# Side-chain replacements in a minibinder against an Ignavibacteria glycosyl transferase family 1 protein

The surface covered by the binder was a largely nonpolar stretch of helix, strand and loop, with charged side chains scattered around it. It belonged to a glycosyl transferase family 1 domain-containing protein from unclassified Ignavibacteria, and the sequence used may represent a single domain.

Target sequence: MEYLSIADVCIAPDQPNGLNEYLTLIKVMEYMKAKKPFVSFDLKETRDLAKGSGLYADSLDDFIQKILKIIDDPQLAAKLGKEGKAIIENEYLWEHSEKKLLSLYTKLLQ

Starting binder, a 90-residue minibinder: MNVLEEALELAKDLVKEAMERVSNDDDLYFVLNLKKKFRKVKSKSLRLVKKAKKNGDVSEEIAEEFEELTEEAIKIAVALYLFLEKKRKQ

Co-folded model of the target and the binder:
Amino acid sequence: MEYLSIADVCIAPDQPNGLNEYLTLIKVMEYMKAKKPFVSFDLKETRDLAKGSGLYADSLDDFIQKILKIIDDPQLAAKLGKEGKAIIENEYLWEHSEKKLLSLYTKLLQ
Amino acid sequence: MNVLEEALELAKDLVKEAMERVSNDDDLYFVLNLKKKFRKVKSKSLRLVKKAKKNGDVSEEIAEEFEELTEEAIKIAVALYLFLEKKRKQ
Repeated sequence: MEYLSIADVCIAPDQPNGLNEYLTLIKVMEYMKAKKPFVSFDLKETRDLAKGSGLYADSLDDFIQKILKIIDDPQLAAKLGKEGKAIIENEYLWEHSEKKLLSLYTKLLQ
Repeated sequence: MNVLEEALELAKDLVKEAMERVSNDDDLYFVLNLKKKFRKVKSKSLRLVKKAKKNGDVSEEIAEEFEELTEEAIKIAVALYLFLEKKRKQ
């Protein structure tokens, strides 16, 4: 059985209501383009963007357990990565994600 | 308490537990290397907090550094969890 390394799991541990929120969305989009599974904290904007292509955590312990879940399950990792890539490659969905990211960035800078 | 602080506290506890489970030289090198990485992340986080206080705000660059340190702390914790799980199975 093949195991993924920690380096194969992308991480977006963003903090709510901070400058990091828009940076996290950019990182998640890059993970999806790279066909990589990721774990993020459960934020509405991240979940709206990536939908079922990521694992979302509500605590640090939950975050780590979800990283371990992906590491132990290469089929899950591949499924999440494929779903994320499909979402990003949809030109219509990508365009909406960029507009959401720009809107969030503008809101945070005010 | 922010996620970086939580991750560093968790990593600290996991290093202590991992040191108790070291059973050969390969284990020792592995755990000591992670302990060294943990100390570097902690030191950097303390300097970054001082930098943020001196500036009076959290710039985009400072926020990025905090997130990078948080990622690093979480990866250290995961590596230690994997080591401890391997030892539990033996």

All structures and binding changes described here were computational predictions, not experimental observations.

The starting binder presented mainly its third helix, which ran from the target's N20 and L23, past I11 and P13, to I64, I67 and L68. The binder's E67 and E71 formed salt bridges with the target's K27, and V3 in its first helix touched the target's F41. Each candidate was made from, and compared with, the best design at that point, termed the parent.

## Candidate 1: E60L

E60L left the binder with stronger predicted binding. In the third helix, the original glutamate had only grazed the target's L19 and L23, whereas leucine rested against the target's Y22 and L23. A nonpolar side chain probably suited this aromatic and aliphatic patch better than a carboxylate, which is costly to remove from water. This candidate became the parent.

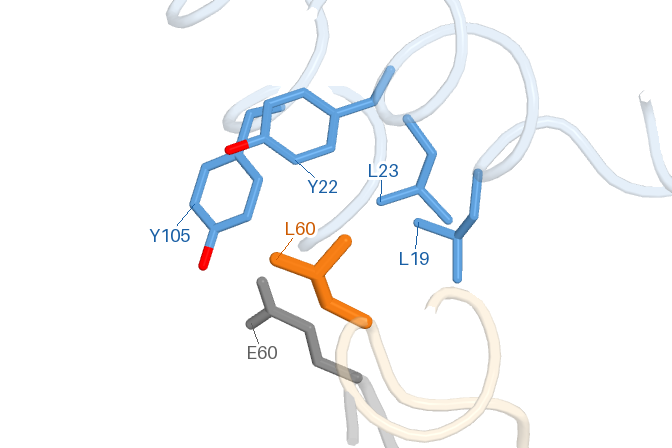
E60L beside the target's L19, Y22 and L23, with the old side chain in gray, the new one in orange and target residues in blue. Throughout, dashed lines are the polar contacts of just the one model drawn; the text counts only contacts that most of the models share.

## Candidate 2: I74F

The I74F mutation severely compromised predicted affinity for the target. The parent's isoleucine, midway along the third helix, nestled against the target's I11, L60 and F63. With phenylalanine, the binder could not be placed reliably, so no new contacts could be assigned. The rigid ring may have been the wrong shape for this site, and I74 was retained.

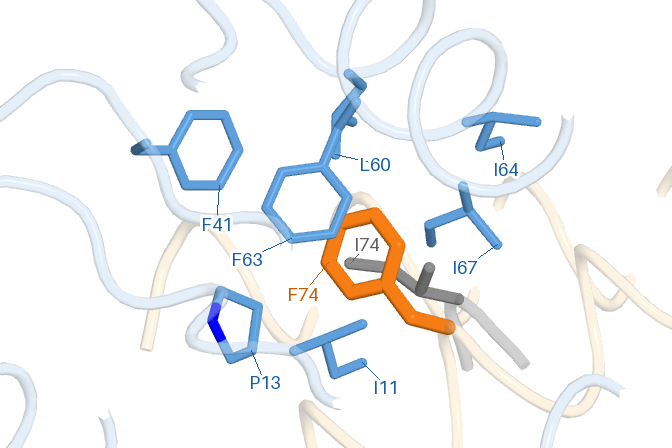
I74F among target residues including I11, L60 and F63.

## Candidate 3: F66K

Given F66K, the variant was expected to roughly equal the parent in binding. Phenylalanine at this third-helix position had no consistent contact with the target. Lysine reached the target's D14 and formed a salt bridge, while the binder's L82 picked up the target's Y3. An exposed ion pair may only have repaid the cost of displacing water, and the replacement was not kept.

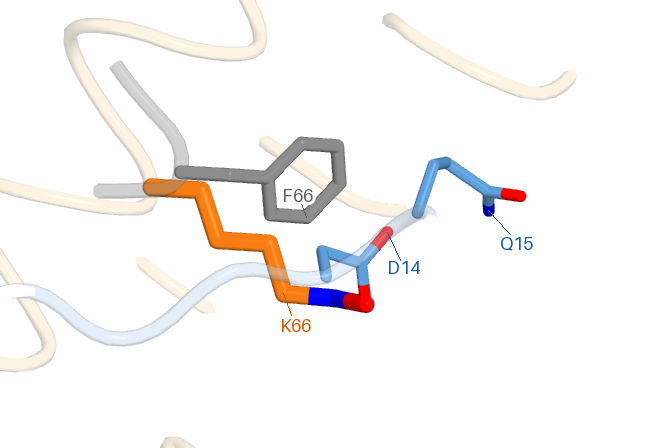
F66K near the target's D14 and Q15.

## Candidate 4: F66M

F66M left the binder about equally good in the prediction. Like phenylalanine, methionine made no lasting contact with the target, although the binder's I74 gained one with the target's P13. Exchanging nonpolar side chains that did not engage the target apparently mattered little, and the parent stood.

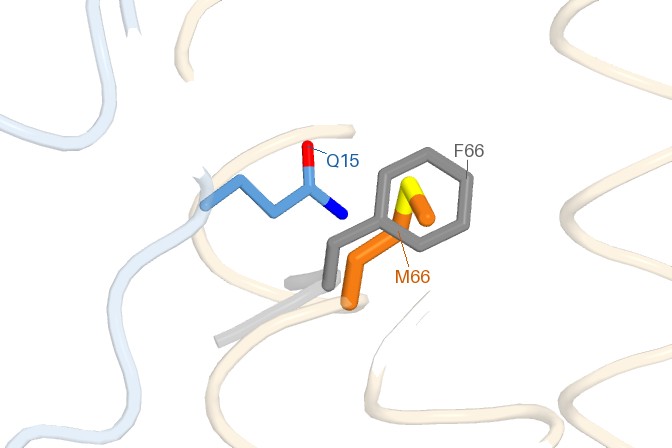
F66M near the target's Q15.

## Candidate 5: V3P

The V3P mutation reduced predicted affinity. Valine, at the start of the first helix, had touched the target's F41. Proline preserved that contact and added the target's P13, so the contacts did not explain the decline. Its ring restricts the backbone and may have altered how the helix began. V3 was retained.

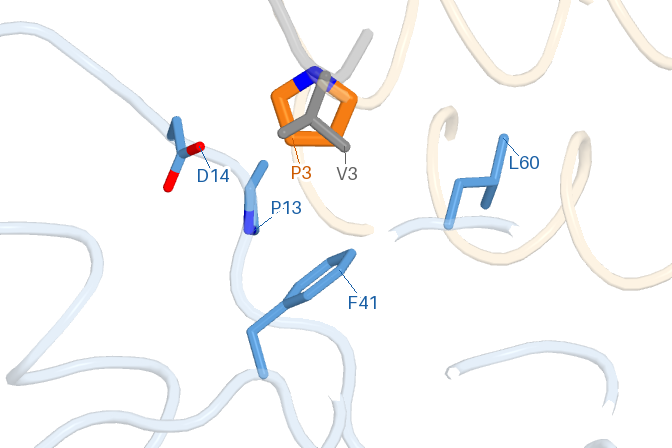
V3P beside the target's P13, D14 and F41.

## Candidate 6: T70W

Given T70W, the variant was expected to fall short of the parent in binding. Threonine in the third helix had lain against the target's P13, whereas tryptophan reached the target's I11, F41 and F63. The binder's I74 lost the target's L60 and F63 and met I64 instead, and the binder's Y81 gained a hydrogen bond to the target's D61. The bulky indole seemed to have pushed I74 out of its site, at a cost the new contacts did not cover. T70 stayed.

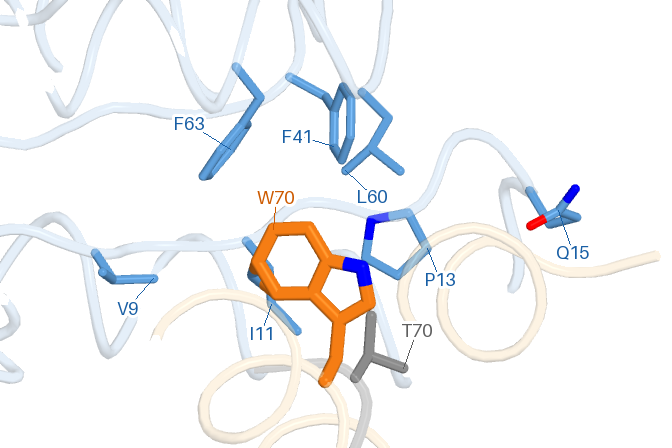
T70W among target residues including I11, P13, F41 and F63.

## Candidate 7: L60M

L60M left the binder with much the same predicted strength. The binder's leucine had contacted the target's Y22 and L23, and methionine shifted to L19 and Y22. Together with the glutamate comparison, this suggested that the patch rewarded nonpolar character without demanding one exact shape. Leucine was carried forward.

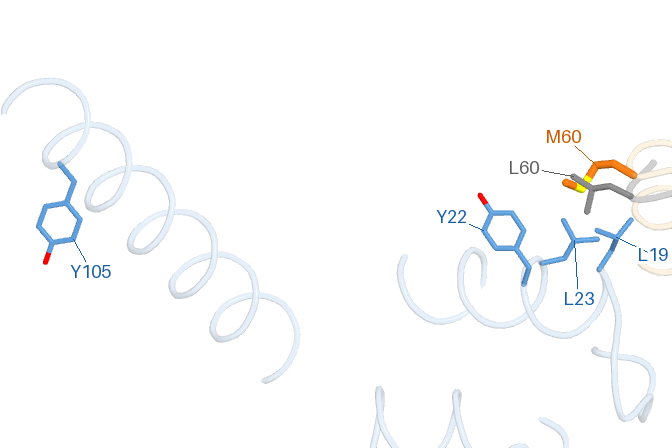
The binder's L60M replacement beside the target's L19, Y22 and L23.

## Candidate 8: K89L

The K89L mutation spared predicted affinity without improving it. At the far end of the third helix, neither lysine nor leucine engaged the target consistently. The added nonpolar surface presumably had nothing to be buried against, and the parent was unchanged.

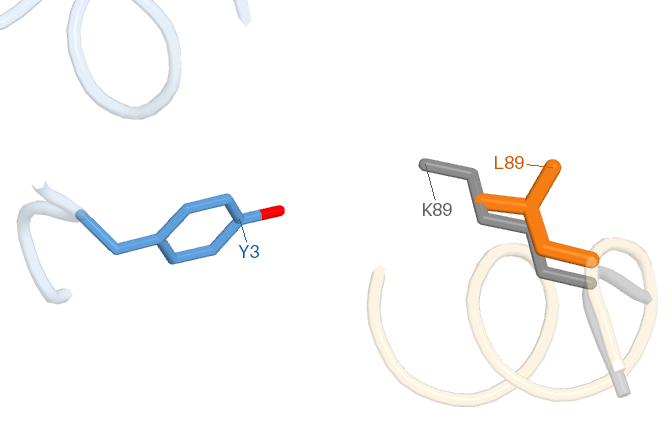
K89L with the target's Y3.

## Candidate 9: F66V

Given F66V, the variant was expected to bind about as well as the parent. Valine made no persistent target contact, just as phenylalanine had made none. Elsewhere, the binder's E67 gained the target's D14, and its I74 gained the target's P13. With aromatic, charged, flexible and branched side chains all faring alike, binder position 66 appeared to contribute little. F66 remained.

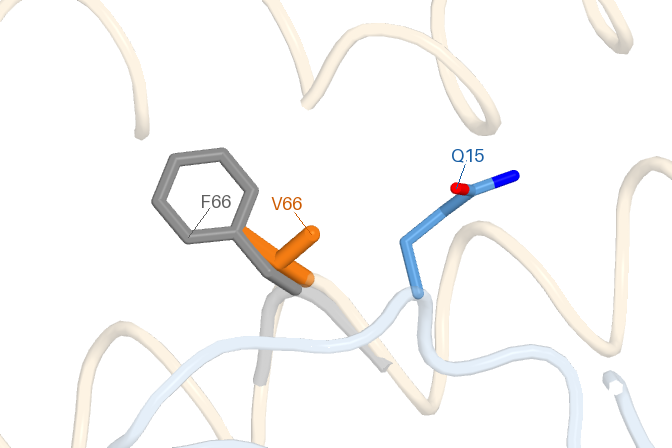
F66V near the target's Q15.

## Candidate 10: L10Q, I74Q, K75S and Y81F

Together, L10Q, I74Q, K75S and Y81F left the binder far weaker in the prediction. In the parent, first-helix L10 had touched the target's L60. Along the third helix, I74 had met the target's I11, L60 and F63, K75 its I6 and I11, and Y81 its I64.

The candidate yielded no trustworthy bound arrangement. Placing polar glutamines against nonpolar surface was a plausible cause, as was shortening the lysine, but the loss could not be assigned to any single replacement. None was kept.

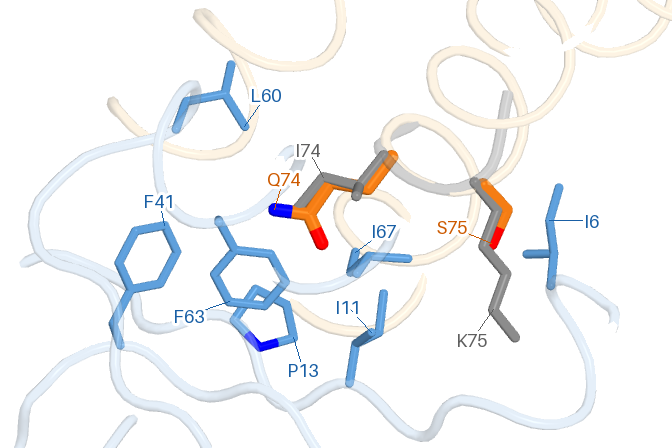
I74Q and K75S laid onto the parent's pose, near the target's I6, I11, L60 and F63.

## Candidate 11: S59Q

The S59Q mutation had little effect on predicted affinity. Serine, in the loop before the third helix, only brushed the target's L19, and the longer glutamine did no more. The position seemed too peripheral for this polar exchange to matter, and serine stayed.

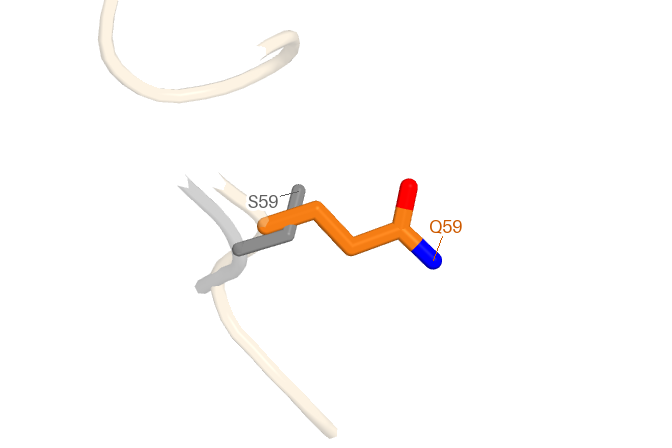
S59Q, with no target residue close enough to be drawn.

## Candidate 12: E67M

Given E67M, the variant was expected to surpass the parent in binding. Glutamate in the third helix had contacted the target's P13, L23 and K27, forming a salt bridge with the lysine. Methionine gave up the bridge and the P13 contact but still lay against L23 and K27. The binder's F30 and L34 also gained contacts with the target's M1 and Y3, respectively.

A flexible nonpolar chain probably suited the leucine and the aliphatic stem of the lysine well enough to outweigh the lost ion pair, although the distant contacts may also have helped. This candidate became the parent.

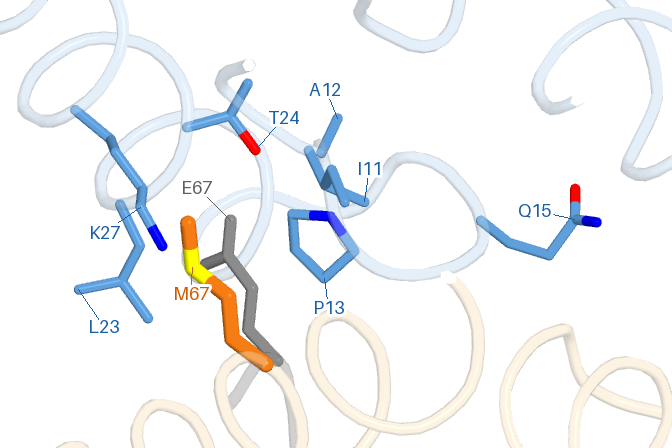
E67M among target residues including P13, L23 and K27.

## Candidate 13: V3I

V3I left the binder about as strong as the parent, according to the model. Valine in this parent touched the target's D14 and F41, and isoleucine touched only F41. Either branched side chain apparently served the aromatic ring adequately, and valine was retained.

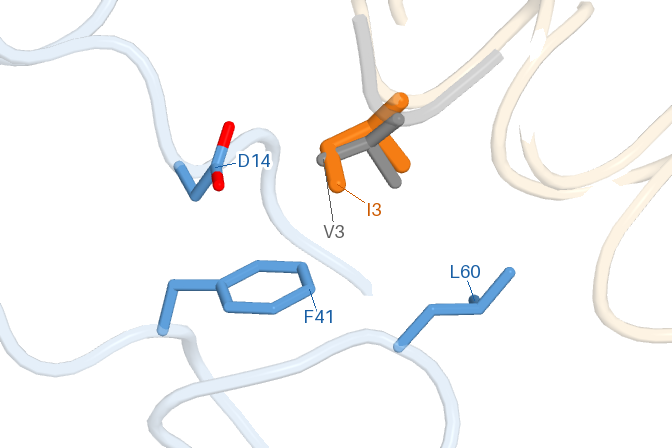
V3I beside the target's D14 and F41.

## Candidate 14: I74F

The I74F mutation, made in the parent carrying M67, sharply lowered predicted affinity. Phenylalanine contacted the same target residues as isoleucine, namely I11, L60 and F63. Elsewhere, the binder's F30 lost the target's M1, and the binder's L60 lost the target's L19. These changes hardly accounted for so large a decline, but a similar result in both parents suggested that the ring fitted poorly even when it reached the same neighbours. I74 was kept.

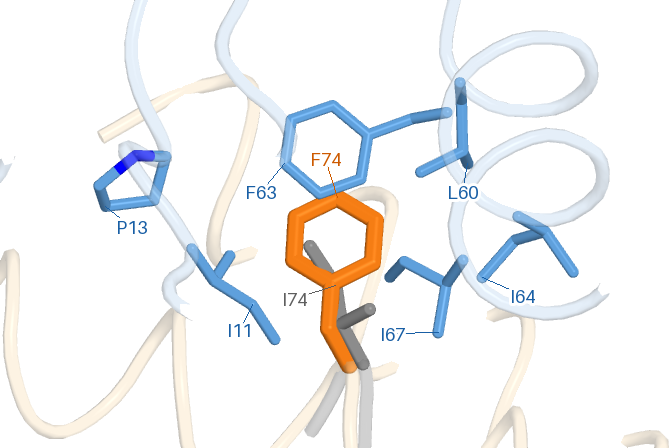
I74F beside the target's I11, L60 and F63.

## Candidate 15: N2K

Given N2K, the variant was expected to roughly match the parent in binding. Asparagine in the N-terminal loop had no stable target contact. Lysine lay against the target's D14, though without a salt bridge. As with F66K, bringing a positive charge to this aspartate offered no evident benefit, and the replacement was not adopted.

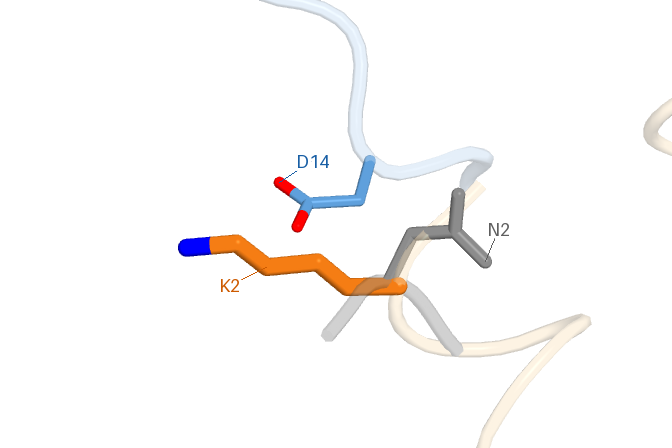
N2K near the target's D14.

## Candidate 16: E6Q, E64A, Y81R and E85R

The combination of E6Q, E64A, Y81R and E85R left the binder stronger in the prediction. In the first helix, E6 had rested on the target's L60, which glutamine only skimmed. In the third, alanine at position 64 preserved the glutamate's contact with the target's L23. Y81R traded contact with the target's I64 for a salt bridge to its D61, and E85R turned an unengaged position into a salt bridge with its D72. The binder's L34 lost the target's Y3.

Removing glutamates and adding arginines plausibly improved the charge match to the acidic target surface, but no replacement was tested alone. All were carried forward.

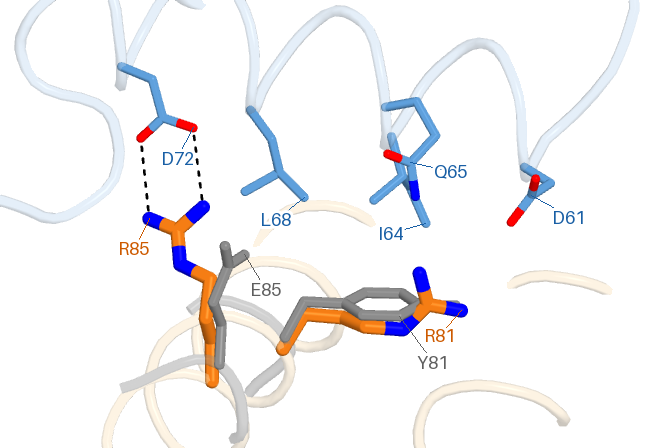
Y81R and E85R beside target residues including D61, I64 and D72.

## What the predictions favored on this target

Candidate 16 was the best design overall, with far stronger predicted binding than the starting binder and a confidently modelled interface. It carried E6Q, E60L, E64A, E67M, Y81R and E85R.

Final sequence: MNVLEQALELAKDLVKEAMERVSNDDDLYFVLNLKKKFRKVKSKSLRLVKKAKKNGDVSLEIAAEFMELTEEAIKIAVALRLFLRKKRKQ

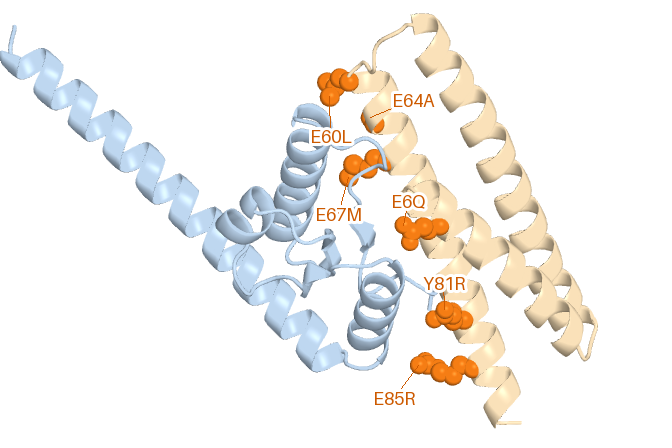
The final complex, with the target in pale blue, the binder in pale orange and side chains that differ from the start as orange spheres.

The binder's third helix carried the interface. At its centre, the predictions favored isoleucine at position 74, which in the final design met the target's V9, I11, L60 and F63, with the modestly sized T70 beside it. They also favored nonpolar side chains facing the target's L19, Y22 and L23 patch: leucine or methionine at binder position 60, and methionine at 67. The binder's V78 and L82 extended the nonpolar contact over the target's I64, I67 and L68, although neither was varied. At binder position 3, valine or isoleucine suited the target's F41.

Around this core, the favored design paired opposite charges: binder E71 with target K27, K75 with D8, R81 with D61 and R85 with D72. The individual worth of these bridges was not established, and the arginines were supported only as part of a set that included Q6 and A64.

The replacements tried at binder positions 2, 59, 66 and 89 made little predicted difference. The predictions argued against phenylalanine at 74, tryptophan at 70, proline at 3, and the combination that put glutamines at 10 and 74 alongside K75S and Y81F. Overall, they favored well-fitted aliphatic side chains over aromatic bulk in the centre, with complementary charges at the margins.